# Redesigning a minibinder against the AIM2 HIN-200 domain

The starting design is an 85-residue helical minibinder set against the HIN-200 domain of human interferon-inducible protein AIM2, a sensor of cytosolic DNA. Nothing here is measured: structures and binding outcomes alike are computed.

Target sequence: MVAQQESIREGFQKRCLPVMVLKAKKPFTFETQEGKQEMFHATVATEKEFFFVKVFNTLLKDKFIPKRIIIIARYYRHSGFLEVNSASRVLDAESDQKVNVPLNIIRKAGETPKINTLQTQPLGTIVNGLFVVQKVTEKKKNILFDLSDNTGKMEVLGVRNEDTMKCKEGDKVRLTFFTLSKNGEKLQLTSGVHSTIKVI

Starting binder: MELKERNLRLYARFLRENARKNISYFRKPDPEDSFLLVKSRNYPADKEFLVENGLSEEEAEEFLDEVDDELMKVFSEVRKEVLSQ

In silico complex, binder last:
Amino acid sequence: MVAQQESIREGFQKRCLPVMVLKAKKPFTFETQEGKQEMFHATVATEKEFFFVKVFNTLLKDKFIPKRIIIIARYYRHSGFLEVNSASRVLDAESDQKVNVPLNIIRKAGETPKINTLQTQPLGTIVNGLFVVQKVTEKKKNILFDLSDNTGKMEVLGVRNEDTMKCKEGDKVRLTFFTLSKNGEKLQLTSGVHSTIKVI
Amino acid sequence: MELKERNLRLYARFLRENARKNISYFRKPDPEDSFLLVKSRNYPADKEFLVENGLSEEEAEEFLDEVDDELMKVFSEVRKEVLSQ
Repeated sequence: MVAQQESIREGFQKRCLPVMVLKAKKPFTFETQEGKQEMFHATVATEKEFFFVKVFNTLLKDKFIPKRIIIIARYYRHSGFLEVNSASRVLDAESDQKVNVPLNIIRKAGETPKINTLQTQPLGTIVNGLFVVQKVTEKKKNILFDLSDNTGKMEVLGVRNEDTMKCKEGDKVRLTFFTLSKNGEKLQLTSGVHSTIKVI
Repeated sequence: MELKERNLRLYARFLRENARKNISYFRKPDPEDSFLLVKSRNYPADKEFLVENGLSEEEAEEFLDEVDDELMKVFSEVRKEVLSQ
């Protein structure tokens, strides 16, 4: 994967971002100290790159329709994703305003990374993908999945919930917004409050 | 004339020159939506115009990326003109 060479400043972005929506997932709830809140995950692209997106305003789901062109304003850039929140604006572009996303960017945005490729990525990299479960180990507060593909093995440390408790050896899990880490020399993905696991 | 005032006048002039191209965006009911849509569509051309009129690319980007009362005021004045025609 080719990383952008020019440094893009993290934090609040004043410049509007015209993008094509590539994917938008079903909204879900997560816990905060102030109670349950909702969000959804999306993927968008410019002509040069794609972005994973956390959208904290579920009223925007109608704007995030695959293949549509939208304008995102007042968003935050984080390492590996964009944040669209309640202060953000998301506007429909007119049909004559085009964002021509190359097919290779669309393909890369939807690709599950190979496990051996992840071994060369920086810690903290956001990992999305569909993986085969080889072993499930229940723990008191979490659940550990051993995943494999034809290039390697890795561990996933997730939360215990209705979906993860039903997962069995041989199932596939779709991971979204997991973070690359290591446990000693072993490659590991860890969940956060905005991560999702879906057993397929 | 202050450099900022000069740049605001250049911005306003170019907005007027592009008014027909942007008429559907000028007509958005919410003036802030109108501003964001016009600015987004026109950004490359606005930058090029400012550079042609003496700014560096970095100076043009800094001017265009700054959201302040004066830029919004200039946009709103041009929008009123365009919509009154």

The binder's second helix lies across several target strands. Its L36, L37 and S40 together cover a largely nonpolar patch formed by target C16, I71, A73 and L91. Polar contacts surround this center. Binder D30, E32 and D33 pair with target R89, and E32 also reaches target R74. Binder Y43, E61 and D65 hold target R15, while binder Y25, K28 and R41 meet an acidic target loop carrying E94, D96 and Q97.

Each design makes replacements in the baseline, the best binder so far.

## 1. S40A/R41K

Binder S40 rests on target C16 and I71, and binder R41 forms a salt bridge with target D96. With S40A/R41K, the modelled association with the target seems to improve, and this design becomes the baseline.

A40 and K41 keep the same partners. Binder Y25 moves its hydrogen bonding to target D96, binder K39 settles against target C16, and binder E61 releases target R15. Alanine may suit the nonpolar patch because it has no hydroxyl to bury, but the two replacements cannot be credited separately.

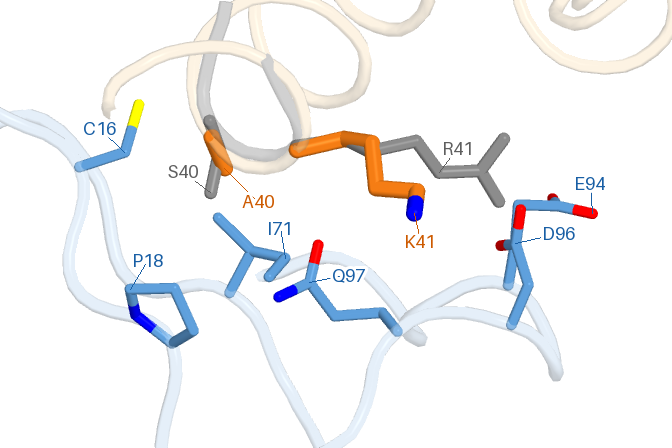
S40A/R41K, with old side chains gray, new ones orange and target residues, including C16, I71 and D96, blue. The close-ups each come from a single predicted structure, whose polar contacts are dashed; the text goes by what most predictions agree on, which may be fewer bonds.

## 2. K28R/D68A/M72F

In the baseline, binder K28 pairs with target E94 and binder D68 with target R74; M72 has no lasting contact. The variant is predicted to bind less strongly than the baseline and is set aside.

R28 retains its salt bridge, while A68 and F72 find no steady partner. Target R74 loses its bridges to both binder D68 and E32, which a new one between binder E66 and target K14 may not repay.

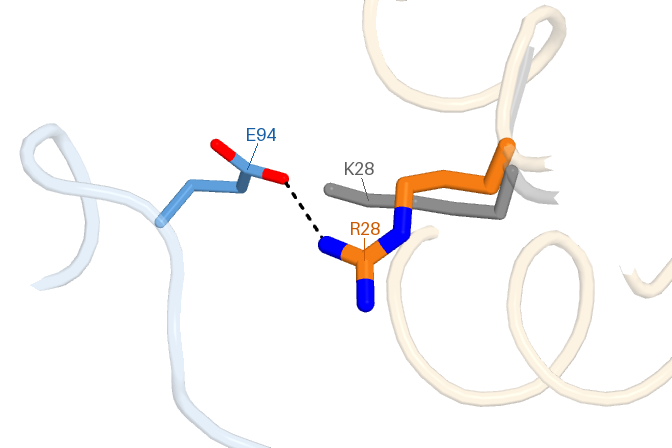
K28R beside target E94.

## 3. K41H/D65W

Binder K41 pairs with target D96, and binder D65 lies against target R15 in a salt bridge. In predicted binding, the K41H/D65W variant is severely impaired, so the baseline stands.

No reliable bound arrangement emerges. Histidine is mostly neutral and tryptophan is bulky and uncharged, so removing two charge pairs at once is a plausible cause.

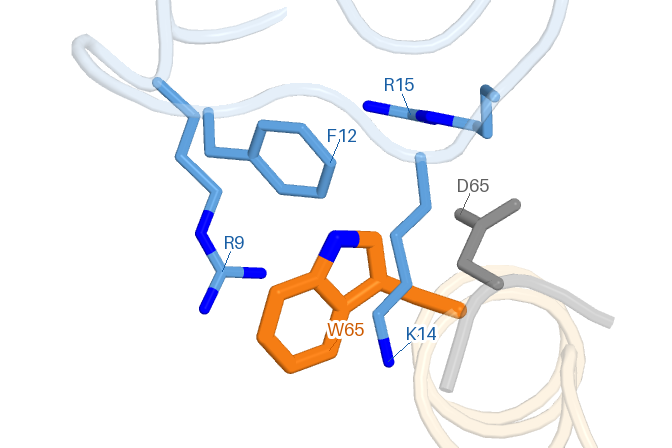
D65W with target R9, F12, K14 and R15.

## 4. Y25K/D68A

Binder Y25 lies on target E94 and D96, hydrogen-bonding to the latter, and binder D68 pairs with target R74. Grafting Y25K/D68A onto the baseline leaves its computed grip about the same, and the pair is not adopted.

K25 forms salt bridges with both acids, but binder K41 trades its bridge to target D96 for backbone hydrogen bonds, and A68 gives up target R74. Gains and losses appear to cancel.

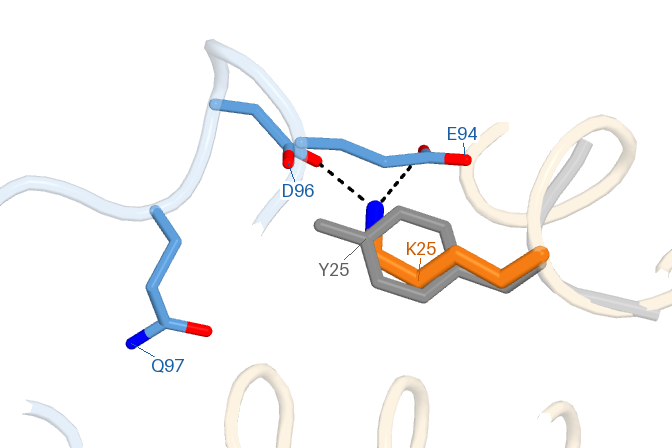
Y25K with target E94, D96 and Q97.

## 5. Y25I/D68E

The same binder residues change: Y25, on target E94 and D96, and D68, paired with target R74. When Y25I/D68E is applied, binding is expected to weaken sharply. Neither replacement is kept.

I25 touches only target E94, and E68 lies against target K14 with no bridge to R74. Binder Y43 also lets go of target R15. Isoleucine offers the acidic loop neither a charge nor a hydrogen bond, which may explain part of the loss.

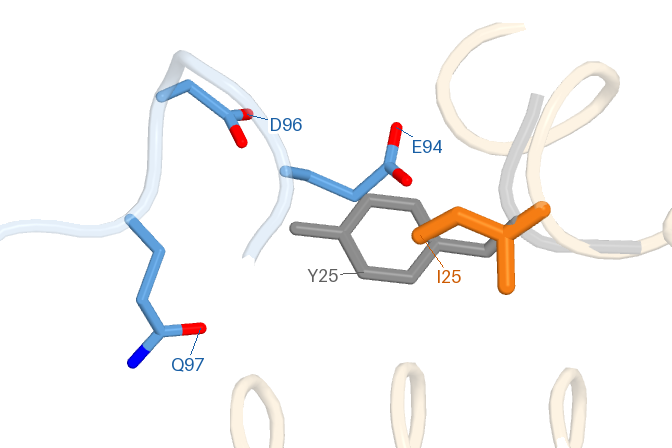
Y25I with target E94, D96 and Q97.

## 6. Y25K/K39F/D68A

Binder Y25 and D68 again start on the acidic loop and target R74, respectively. Binder K39 touches target C16 and hydrogen-bonds to the backbone of target K14. The computed verdict on Y25K/K39F/D68A is slightly beneficial, and all three enter the baseline.

K25 bridges target E94 and D96, F39 lies across target R15 and C16, and A68 touches target K14. Only K39F separates this from design 4, so it probably supplies the small gain, perhaps by laying a flat ring over the arginine and cysteine.

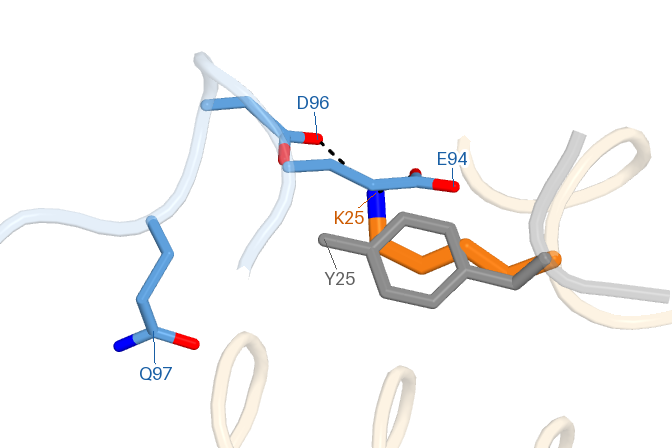
Y25K near target E94, D96 and Q97.

## 7. E32D/L37E/A40N

Binder E32 now pairs with target R74, L37 rests on target L91 and E94, and A40 on target P18 and I71. With E32D/L37E/A40N, the predicted association deteriorates greatly, and the design is dropped.

The binder cannot be placed with confidence. E37 would put a negative charge beside target E94, N40 would bring an amide onto nonpolar surface, and D32 would have less reach. Any of these could contribute.

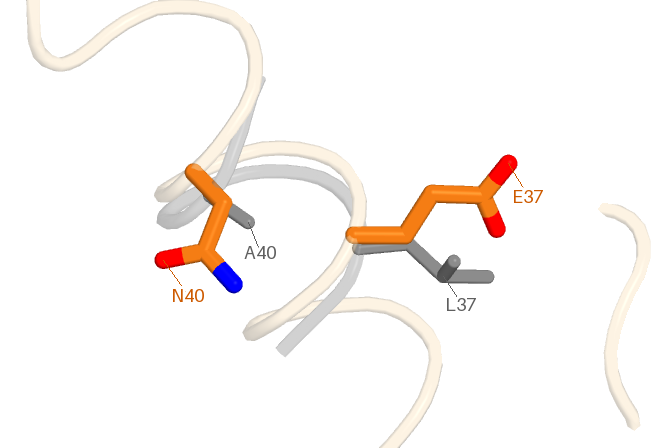
L37E/A40N, with the earlier binder laid onto the new pose.

## 8. R9E/K28R

Binder R9, in the first helix, has no steady partner on the target; binder K28 pairs with target E94. This variant is modelled as binding less strongly than the baseline, which stays.

R28 keeps the bridge and E9 remains out of contact. Binder L37 leaves target E94 and binder A68 leaves target K14, although several polar contacts form elsewhere. These mixed changes give no clear explanation.

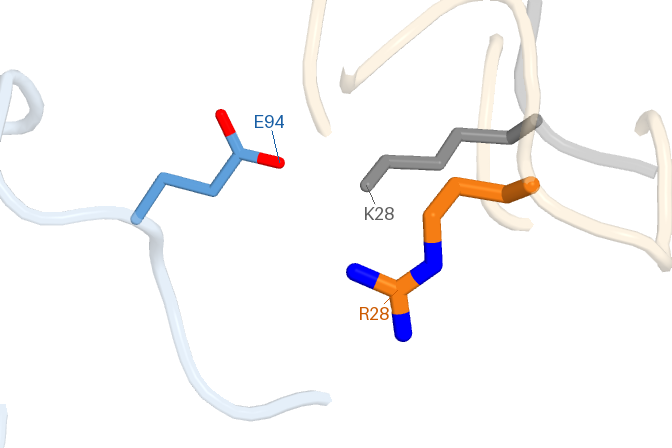
K28R with target E94.

## 9. L37Y/A40D/A68E

Binder L37 sits on target L91 and E94, A40 on target P18 and I71, and A68 on target K14. Binding-wise, the L37Y/A40D/A68E variant is predicted to be badly impaired, and it is discarded.

Its position on the target is too uncertain to read contacts from. As in design 7, both 37 and 40 change. Burying an aspartate against nonpolar residues is probably costly, and tyrosine may not fit where leucine does.

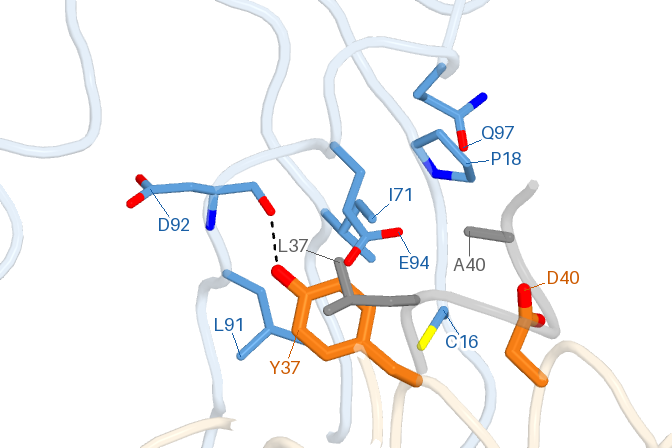
L37Y/A40D among target residues including P18, I71, L91 and E94.

## 10. L37M/D65Q

Binder L37 contacts target L91 and E94, while binder D65 pairs with target R15. Grafting L37M/D65Q onto the baseline greatly loosens its predicted grip, so neither is retained.

Again there is no dependable pose. Both replacements look mild, yet glutamine removes the charge facing the arginine, and methionine exchanges a branched shape for a more flexible chain. Either could be responsible.

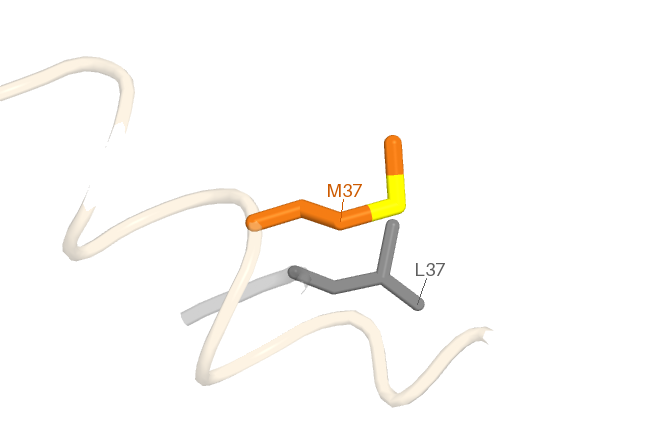
L37M, with the earlier binder superimposed on the new pose.

## 11. K28R/A45P

Binder K28 pairs with target E94; A45, in the second helix, makes no lasting target contact. When K28R/A45P is applied, the computed binding weakens, and the baseline is kept.

R28 has no steady partner this time, nor does P45. Binder F39 comes off target R15 and C16, and binder L36 off target R89. Proline lacks the backbone hydrogen that a helix uses for bonding, so it may distort the main binding helix.

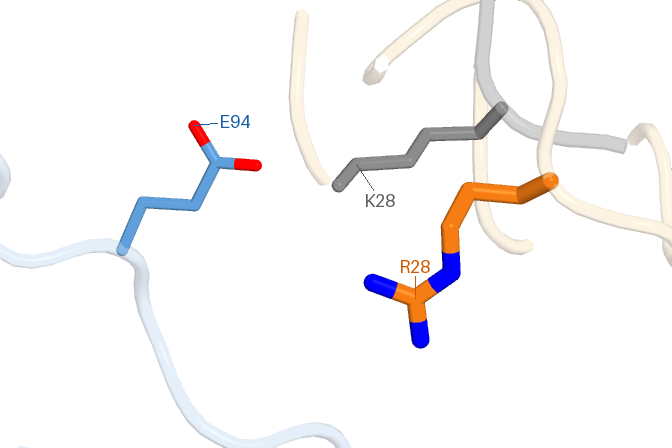
K28R and target E94.

## 12. K25V/M72R

Binder K25 bridges target E94 and D96, whereas M72 has no regular contact. The predicted verdict on K25V/M72R is strongly detrimental, and the design is rejected.

V25 still touches target E94 but cannot form either bridge, and binder K28 loses its own bridge to that residue. R72 gains no partner. Together with design 5, this suggests that a branched nonpolar residue at 25 is a poor match for the acidic loop.

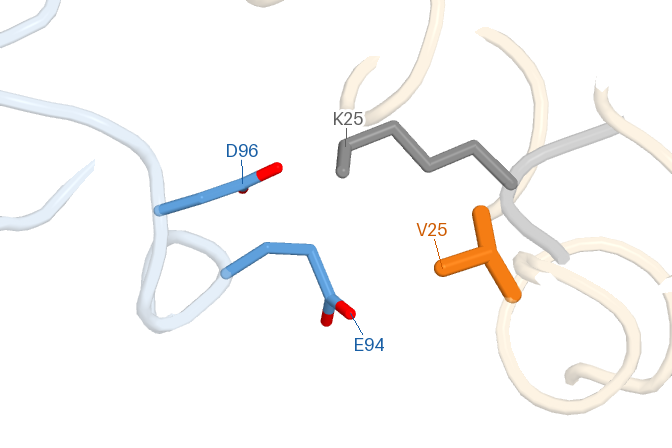
K25V with target E94 and D96.

## 13. E52R/E62R

Binder E52 and E62, in the second and third helices, have no steady contact with the target. With E52R/E62R, the modelled association seems to improve, and both join the baseline.

Neither arginine gains a target partner and no contact elsewhere is gained or lost, so the contacts do not explain the result. The two reversals make an acidic binder much less negative, which might alter long-range electrostatics or ease repulsion between its own helices.

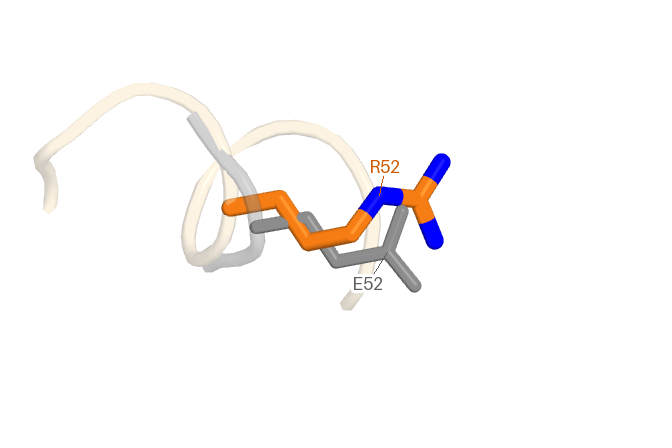
E52R on the binder.

## 14. A45P/S76K

Binder A45 and S76, also in the second and third helices, both lack lasting target contacts. The A45P/S76K variant is predicted to bind far less strongly than the baseline and is not carried forward.

Neither new residue engages the target. Some contacts appear elsewhere, but binder D30, L37 and F39 lose target R89, E94 and R15, respectively. As in design 11, proline accompanies a loss of F39 packing, consistent with a disturbed second helix, though K76 may contribute.

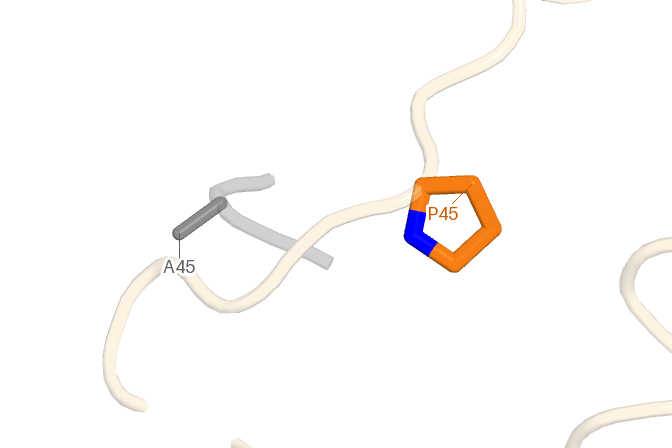
A45P, with the earlier binder overlaid on the new pose.

## 15. K21E/K28R

Binder K21, in the first helix, has no steady target contact, and binder K28 pairs with target E94. In computed binding, the K21E/K28R variant is heavily impaired, leaving the baseline in place.

With no trustworthy pose, the cause is unclear. Every design containing K28R has fared worse, which casts suspicion on this seemingly conservative replacement, although it never appears alone.

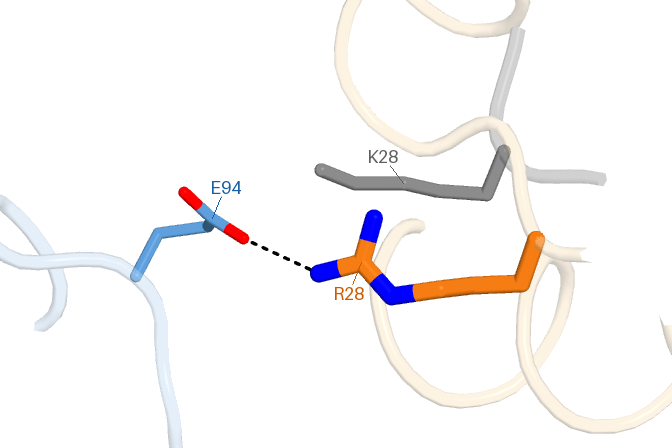
K28R shown with target E94.

## 16. K25A/A40H/K41R

Binder K25 bridges target E94 and D96, A40 rests on target P18 and I71, and K41 pairs with target D96. The backbones of A40 and K41 also hydrogen-bond to target Q97. Grafting K25A/A40H/K41R onto the baseline is expected to loosen its grip drastically, and none of the three is kept.

A25 only grazes target E94, and R41 switches to that residue, so target D96 loses both lysine partners. H40 contacts target C16, P18, I71 and Q97, but binder L36 slips off target L91. The larger ring may displace the helix, compounding the lost salt bridges.

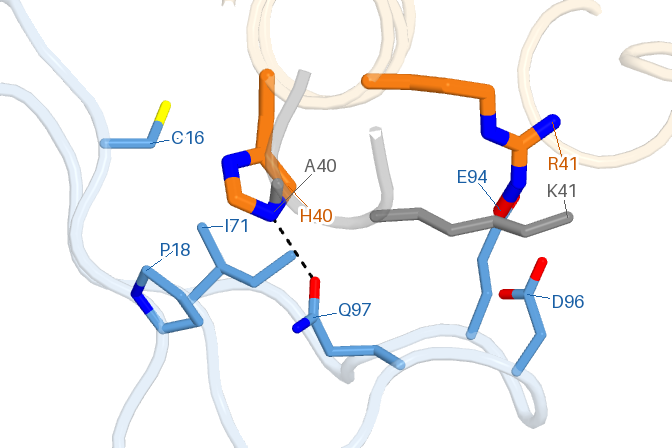
A40H/K41R with target C16, P18, I71, E94, D96 and Q97.

## The resulting binder

Design 13 is the best overall, carrying Y25K/K39F/S40A/R41K/E52R/E62R/D68A. It is predicted to bind far better than the starting design, and its interface is modelled with confidence.

Final binder: MELKERNLRLYARFLRENARKNISKFRKPDPEDSFLLVFAKNYPADKEFLVRNGLSEEEAERFLDEVADELMKVFSEVRKEVLSQ

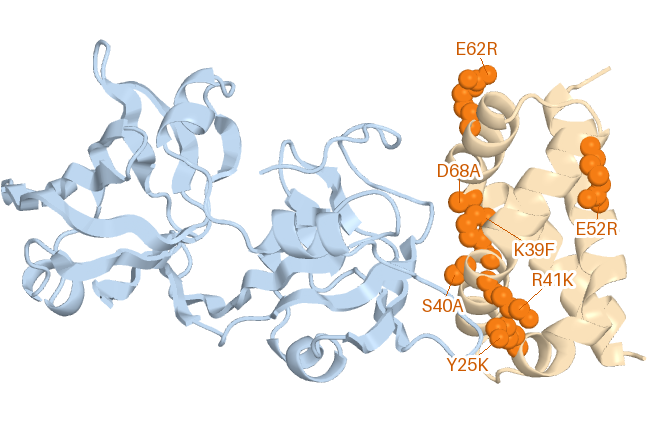
The whole final complex, with the target pale blue, the binder pale orange and side chains that differ from the start as orange spheres.

## What this target wants

The predictions favor a nonpolar center on an unbroken second helix: leucines at binder 36 and 37 against target L91, a small alanine at 40 over target P18 and I71, and, more modestly, phenylalanine at 39 on target R15 and C16.

Around that center they favor complementary charges. Binder lysines 25, 28 and 41 serve the loop bearing target E94 and D96, with tyrosine also workable at 25. Binder D30 and D33 meet target R89, while binder E32, D65 and D69 meet target R74, R15 and K14, respectively. Alanine suffices at binder 68, and arginines at 52 and 62 are favored as a pair despite making no direct contact.

The predictions disfavor designs with aliphatic residues at binder 25, larger polar or charged residues at 40, departures from L37, loss of the acid at 65, proline at 45 or arginine at 28. Each of these comes with other replacements, so the warnings rest on recurring patterns and remain inferences.